The target is a NUDIX hydrolase from Rhodomicrobium, one of a family of enzymes that typically cleave nucleoside diphosphate derivatives.

Target sequence: MSSFYPRAGVSIAVFRGSAVLLVRRGKAPYAGMWSLPGGAVLLGETAREAAGRELFEETGFLASALTLGDVADALARDDEGAVAVHYMIAVFAAEDVTGVLAAGGDAAEARFFTDEQRVRLVCTPGLETAIGNAKAALSKGSS

The site includes a loop and adjoining strand from A28 to M33, a stretch from V119 to G126, and a strand surface bearing A74, A76, V85, Y87 and I89. A 74-residue minibinder meets it with two helices and a C-terminal loop.

Starting binder: GVAGLSPGERLRVQRALNRRMRALVAEIDALAAKVERDGSRAAAEAYERDLREFRAIRDFLSENGFKINLPYKP

Computed backbone of the complex, before any changes:
Amino acid sequence: MSSFYPRAGVSIAVFRGSAVLLVRRGKAPYAGMWSLPGGAVLLGETAREAAGRELFEETGFLASALTLGDVADALARDDEGAVAVHYMIAVFAAEDVTGVLAAGGDAAEARFFTDEQRVRLVCTPGLETAIGNAKAALSKGSS
Amino acid sequence: GVAGLSPGERLRVQRALNRRMRALVAEIDALAAKVERDGSRAAAEAYERDLREFRAIRDFLSENGFKINLPYKP
């Protein structure tokens, strides 16, 4: 069934000092690549509720606060020019989390990476922009 | 290098490399599934080779101001 409207999605950048929490995708698309925890907003959820749910399902963490850092457009077209994927993604930032880190849901692995450690990873498209915007949002909120 | 490309040439390069990246993602996903099914050493080596190529194209597009146009699912 094709969609007449973009899908709503969320991503969550959890920071711990200079490190950010990433998950390794366990299934297609982009199997084995690293991304932020996230997923689709389900019918009946707010974006903030979806962010909390996805973070817990994929990493075991609960965030005490989520700061909106960006709304990203994830738009891709096929070779014929037709829209193949369209999400509007609310990118949240968090610092203070509780729980025990454990990969779950569709995530094969979950781990904190410093900027230096992240350079070697193969990450999904748009990751660096999302991390940067999320970090900037926390800096404004904590000043 | 890319400095001498016309706008039309830049667009054609961008489209070709994005098409290659989409093909690589499909191959990467198939190889990952094969490694999981049967532990194929050859599939694992091909998977790593494809990841390196994907990364190289992504970095080239980003470093030279091209847009990345890939299917995404959060």
């Amino acid at each position: 069934m094709s969609s007449f409207y973009p899908r709503a999605g969320v991503s969550i950048a959890v920071f711990r000092g200079s490190a950010v929490l990433l998950v390794r995708r366990g299934k297609a698309p982009y199997a084995g690549m690293w991304s932020l925890p996230g997923g689709a907003v389900l019918l009946g959820e707010t974006a903030r509720e979806a962010a909390g749910r996805e973070l817990f399902e994929e990493t075991g963490f609960l965030a005490s606060a989520l700061t909106l850092g960006d709304v990203a457009d994830a738009l891709a077209r096929d070779d014929e020019g037709a829209v193949a994927v369209h999400y509007m993604i609310a990118v949240f930032a968090a610092e203070d989390v509780t729980g025990v880190l454990a990969a779950g849901g569709d995530a094969a692995e979950a781990r904190f990476f410093t900027d230096e450690q992240r350079v070697r990873l193969v990450c999904t498209p748009g990751l660096e922009t999302a991390i940067g915007n999320a970090k900037a949002a926390l800096s404004k909120g904590s000043s | 290098g890319v400095a001498g490309l016309s706008p039309g040439e830049r667009l054609r390069v961008q489209r070709a490399l994005n098409r290659r990246m989409r093909a690589l993602v499909a191959e990467i996903d198939a190889l990952a599934a094969k490694v999981e099914r049967d532990g194929s050493r050859a599939a694992a080596e091909a998977y790593e080779r494809d990841l390196r190529e994907f990364r190289a194209i992504r970095d080239f597009l980003s470093e030279n101001g091209f847009k990345i146009n890939l299917p995404y699912k959060p």

All structures and binding outcomes here come from computation rather than experiment. Each mutant is made from, and compared with, the reference: the best design so far, initially the starting binder.

## Mutant 1: F54V

What is the likely effect of F54V, in the binder's second helix?

Result: Likely a large loss in binding. F54 rests against target M33 and V122, whereas the valine mutant cannot be placed on the target with confidence. Valine is probably too short to span this hydrophobic patch.

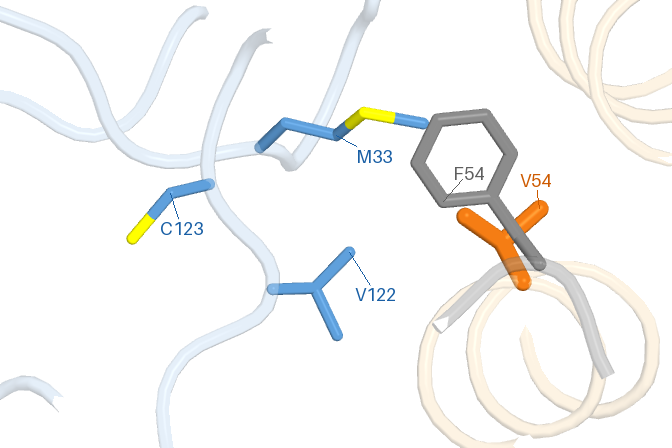
F54V beside target M33, V122 and C123, with the old side chain gray, the new one orange and target residues blue. In every panel, a dashed line is a polar contact in that particular model; the text goes by what most predictions agree on, which may be fewer bonds.

## Mutant 2: L70P

Does L70P, in the C-terminal loop, make the binder less effective?

Result: Yes, it is predicted to bind less well. Leucine packs against target P125, while proline only grazes Y30, A76 and P125. Binder F54 and I68 pick up contact with P125, and binder K73 with Y30, but apparently without replacing leucine's fit.

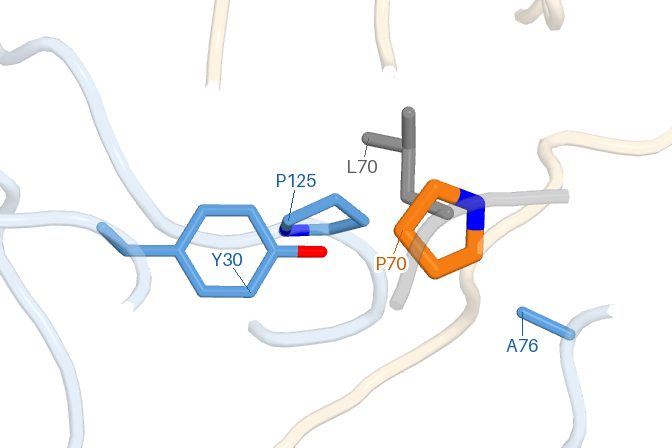
L70P with target Y30, A76 and P125.

## Mutant 3: R19Y

Is binding lower or higher after R19Y, in the first helix?

Result: Neither; predicted binding is essentially the same, and the reference keeps R19. Arginine forms a salt bridge with target D79, which tyrosine hardly reaches. That bridge may be dispensable, or its loss may be offset as binder P71 meets target A74 and binder Y72 meets target G126 and A130.

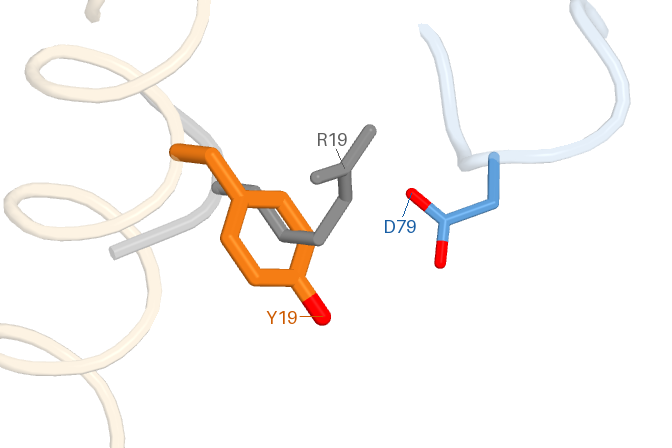
R19Y with target D79.

## Mutant 4: Y72M

How does Y72M, in the binder's loop, alter the interaction?

Result: The modelled interaction is enhanced, and this mutant becomes the reference. Tyrosine lies against target A74 and I89, methionine against I89 and A130. Binder P71 gains target A74, and binder K73 gains target Y30 while nearing the like charge of target R25. A flexible, nonpolar side chain may let the loop settle better.

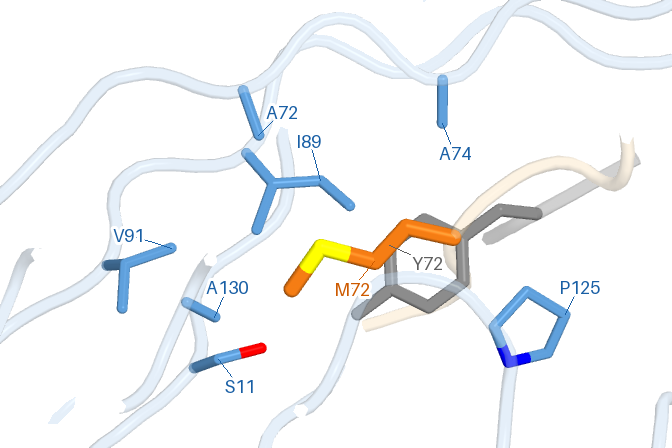
Y72M, with the old binder laid onto the new pose, near target A74, I89 and A130.

## Mutant 5: R55K

With R55K in the second helix, does the binder hold onto the target as well as before?

Result: Yes, and it is predicted to hold better, so K55 joins M72 in the reference. Arginine hydrogen-bonds to the backbone of target R120 and leans on V122. Lysine bonds to the V119 backbone and lies along R120, L121 and V122. Its slimmer tip may follow this stretch more closely while keeping the positive charge.

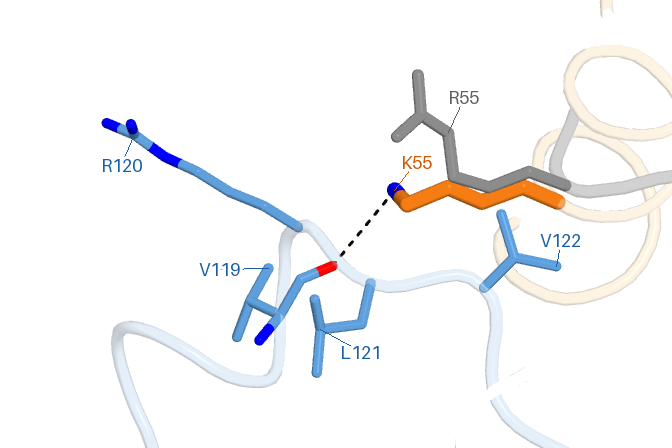
R55K with target V119, R120, L121 and V122.

## Mutant 6: D29I

Does D29I, in the first helix, favour or disfavour binding?

Result: It strongly disfavours predicted binding. Binder D29 sits against target A28 and P29 and hydrogen-bonds to the backbone of Y30 and A31. With isoleucine, no reliable complex emerges. A hydrocarbon side chain cannot accept bonds from backbone NH groups, which probably accounts for the loss.

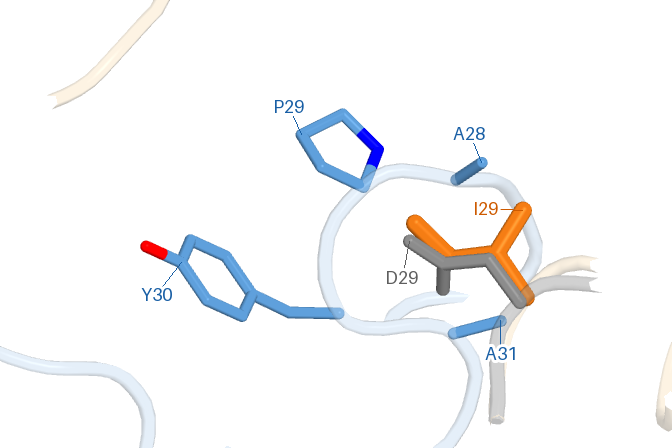
D29I, laid onto the earlier design's pose, with target A28, P29, Y30 and A31.

## Mutant 7: D29V

What is the likely effect of D29V at the same position?

Result: Likely a large loss in binding, with no dependable placement on the target. Valine is nearer to aspartate in size but cannot reproduce its bonds to target Y30 and A31. This suggests that trimming bulk is no substitute for the polar group.

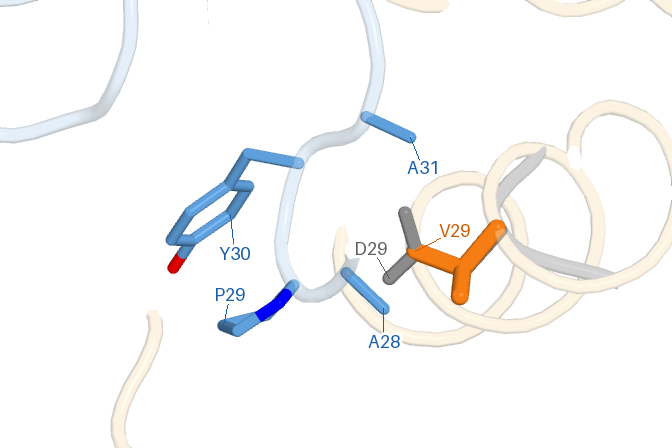
D29V, laid onto the earlier design's pose, beside target A28 to A31.

## Mutant 8: M72Y

Does M72Y, which returns tyrosine to the loop, render the binder less effective?

Result: Yes, less effective in the prediction, so M72 stays. Tyrosine keeps methionine's contacts with target I89 and A130, adds G126 and L127, and hydrogen-bonds to S11. These contacts do not explain the decline. The cost may lie at binder P74, which gains target G38 but loses G9 and Y87.

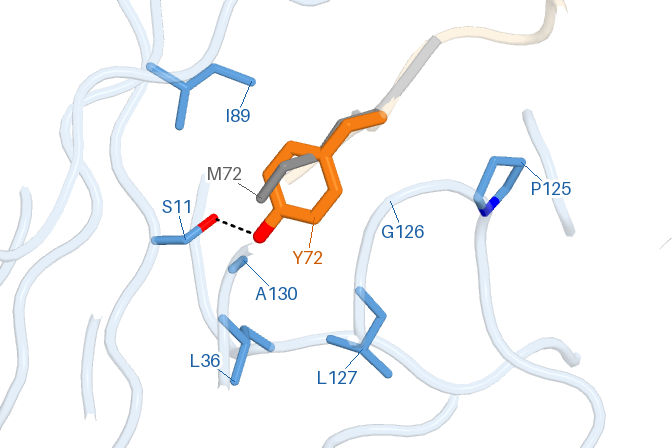
M72Y with target S11, I89, G126, L127 and A130.

## Mutant 9: D29S

Is binding lower or higher after D29S, in the first helix?

Result: Predicted binding is much lower, and the bound arrangement is uncertain. Serine can hydrogen-bond, but its short, neutral side chain probably cannot bridge the backbone of target Y30 and A31 as aspartate does. Polarity alone seems insufficient.

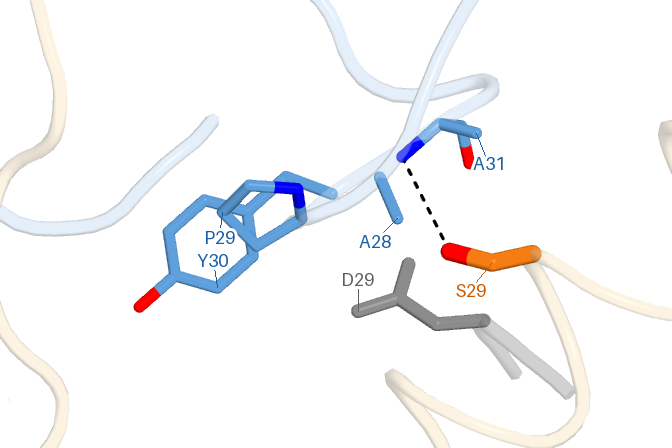
D29S with target A28, P29, Y30 and A31.

## Mutant 10: P71R

How does P71R, in the binder's loop, change the interaction?

Result: The computed interaction is greatly diminished. Proline covers target A74, A76 and V85. Arginine keeps V85 and the backbone hydrogen bond to target Y30, but trades A74 and A76 for A84. Binder M72 also leaves target I89 and A130 for Y30 and T124, suggesting that proline's rigid ring positions its neighbour.

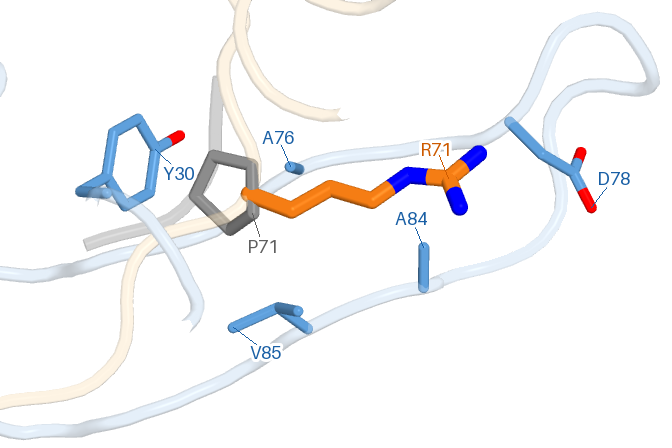
P71R, with the old binder laid onto the new pose, near target Y30, A76, A84 and V85.

## Mutant 11: M72P

Does the loop mutant M72P hold onto the target as well as the reference?

Result: No, it is expected to hold far less well. Proline touches target A74 and V85 instead of I89 and A130. Among other shifts, binder P71 loses target A74 and A76, and binder K55 loses target L121. A second consecutive proline probably reshapes the loop, besides lacking methionine's reach.

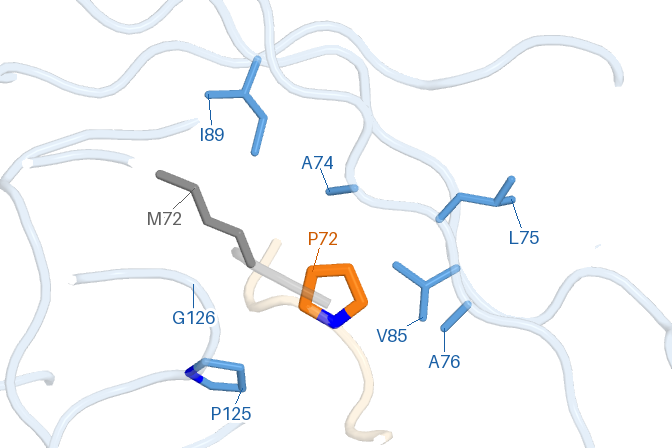
M72P with target A74, A76, V85 and I89.

## Mutant 12: L70D

Is L70D, in the same loop, favourable or unfavourable for binding?

Result: It is predicted to be highly unfavourable. Leucine rests on target P125, whereas the aspartate mutant finds no convincing position. Placing a charge against a nonpolar ring would cost hydration with little in return, a plausible reason for the loss.

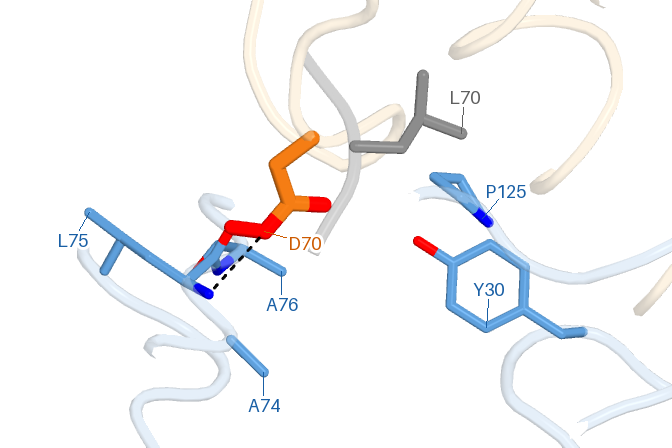
L70D with target Y30, A74, A76 and P125.

## Mutant 13: F54L

What is F54L, in the second helix, likely to do?

Result: It likely causes a large loss in binding. Leucine retains target M33 but loses V122, and binder M72 slips off target A130. Taken with F54V, this suggests that the patch needs the breadth of an aromatic ring as well as hydrophobicity.

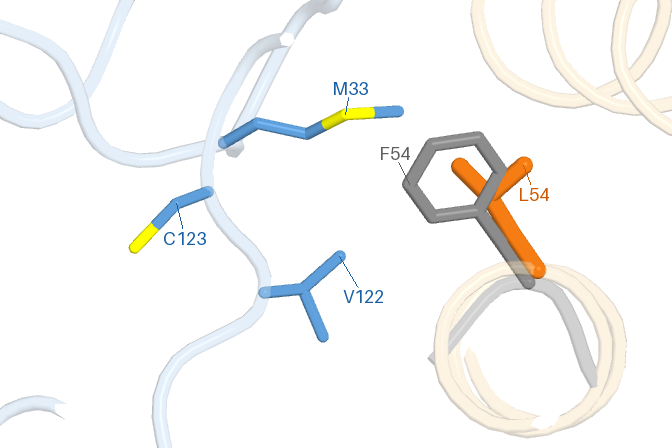
F54L with target M33, V122 and C123.

## Mutant 14: P74G

Does P74G, at the binder's C-terminus, make it less effective?

Result: Yes, predicted binding is far weaker. Proline nestles among target G9, G39, Y87 and I89, with a backbone hydrogen bond to target R25. Glycine only brushes G39, A40 and Y87, while binder K73 exchanges target P29 and Y87 for R25. The ring probably supplies both packing surface and stiffness.

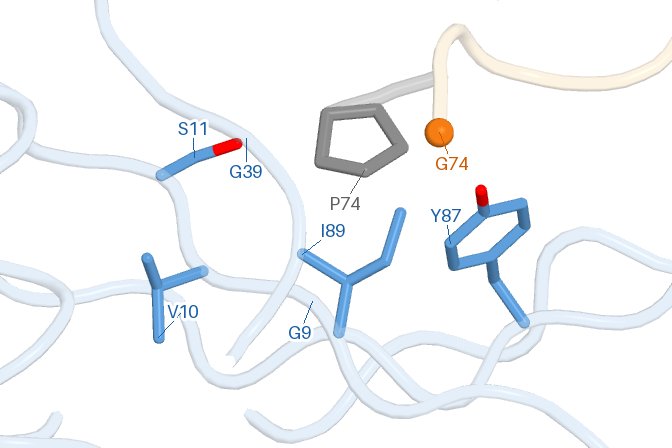
P74G with target G9, G39, Y87 and I89.

## Mutant 15: D29N

Does binding rise or fall with D29N, in the first helix?

Result: It falls steeply in the model. Asparagine resembles aspartate in shape and keeps the contact with target A28 and the bond to A31, but loses P29 and the bond to Y30. Binder Y47 also loses its bond to target A31. All four replacements point to a need for a charged carboxylate, whose oxygens can both accept hydrogen bonds.

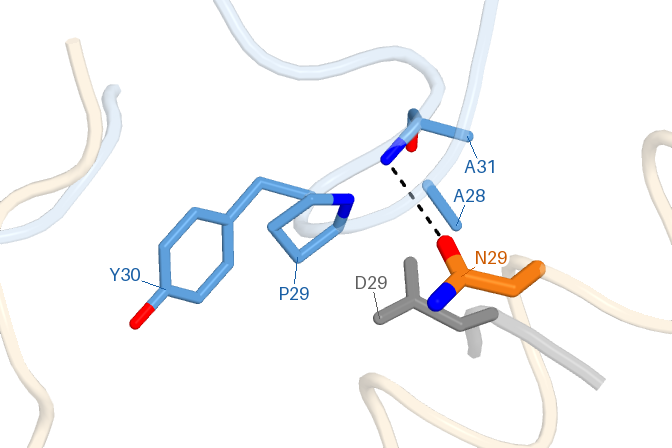
D29N beside target A28 to A31.

## Mutant 16: L70V

How does the loop mutation L70V alter the interaction?

Result: The predicted interaction is sharply diminished. Valine still touches target P125 and adds Y30, so the contacts alone offer no explanation. Its shorter side chain, branched next to the backbone, may fit less comfortably.

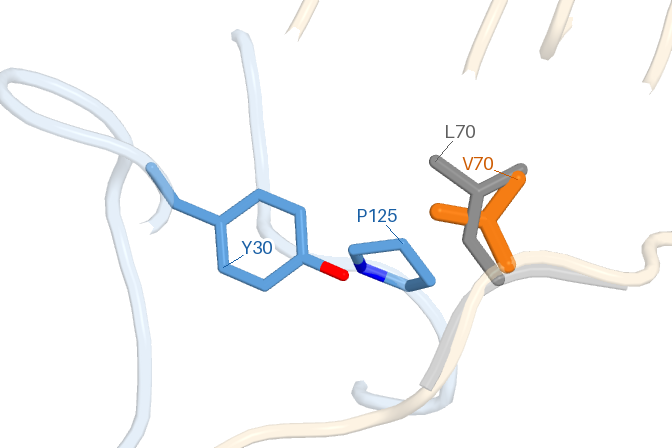
L70V with target Y30 and P125.

## Mutant 17: L70I

With L70I instead, does the binder hold on as well as the reference?

Result: No, its predicted hold is much weaker. Like valine, isoleucine keeps target P125 and adds Y30. Since isoleucine matches leucine in size, the position of the branch seems to matter here.

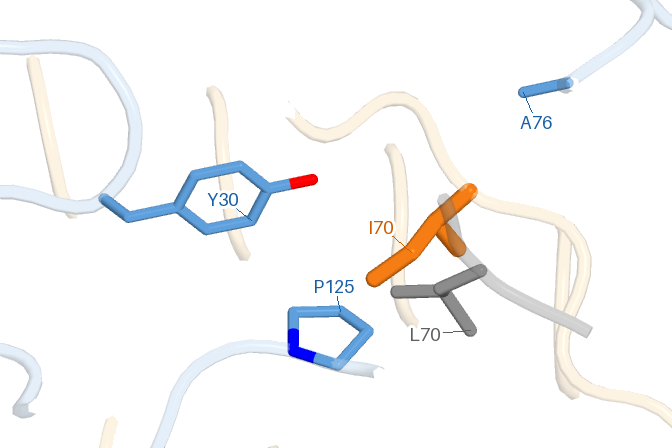
L70I with target Y30, A76 and P125.

## Mutant 18: R58Q

Does R58Q, in the second helix, favour or disfavour binding?

Result: It favours predicted binding, and Q58 enters the reference alongside K55 and M72. Arginine hydrogen-bonds to the backbone of target L121. Glutamine bonds to the C123 backbone instead, and binder K55 takes up a bond to L121. The shorter, neutral side chain may give lysine room and ease repulsion between nearby positive charges.

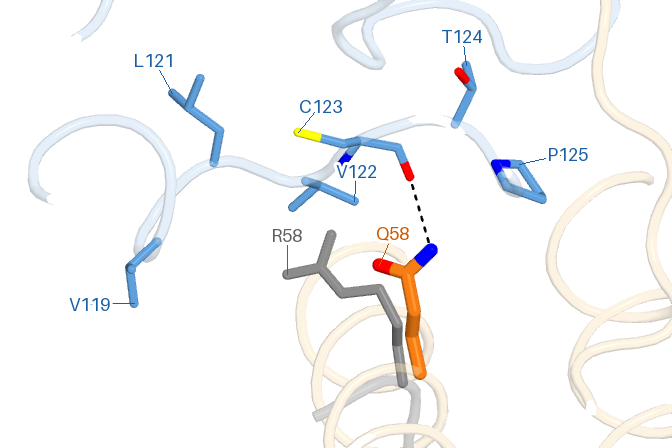
R58Q with target L121, V122 and C123.

## Mutant 19: K55R

What is the likely effect of K55R, one helical turn from binder Q58?

Result: Likely a loss in binding, so K55 stays. Arginine keeps the bond to the target V119 backbone and the packing against R120 and V122. It adds a bond to the R120 backbone but gives up both bonding and packing with L121. In both comparisons at this position only lysine engages L121, which may explain its advantage.

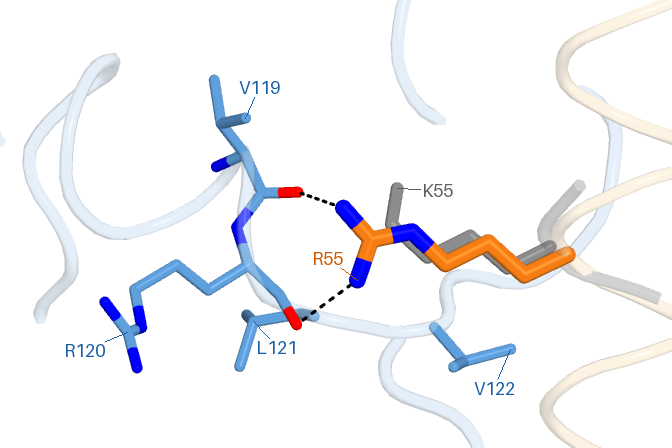
K55R with target V119, R120, L121 and V122.

## What the target wants

The best design carries Y72M, R55K and R58Q, and is predicted to bind far better than the starting binder.

Best sequence: GVAGLSPGERLRVQRALNRRMRALVAEIDALAAKVERDGSRAAAEAYERDLREFKAIQDFLSENGFKINLPMKP

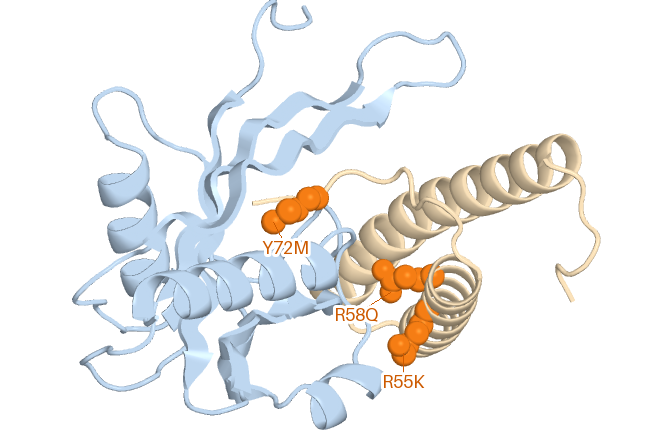
The whole final complex, with the target pale blue, the binder pale orange and side chains that differ from the start as orange spheres.

On the binder's helices, the predictions favour aspartate at 29 to bond with the backbone of target Y30 and A31, and phenylalanine at 54 to span target M33 and V122. They prefer lysine at 55 and glutamine at 58 to arginine for engaging the target backbone from V119 to C123. Binder position 19 tolerates tyrosine despite losing its salt bridge.

In the binder's loop, they favour nonpolar side chains of particular shapes: leucine at 70 against target P125, proline at 71 over target A74, A76 and V85, methionine at 72 reaching target I89 and A130, and proline at 74 beside target Y87 and I89.

The predictions argue against removing the binder's carboxylate at 29, shrinking the side chain at 54, replacing the proline at 71 or 74, or adding one at 70 or 72. Tyrosine at 72 is also disfavoured, as are aspartate and branching next to the backbone at 70. Even conservative mutations such as D29N, F54L and L70I carry large predicted costs.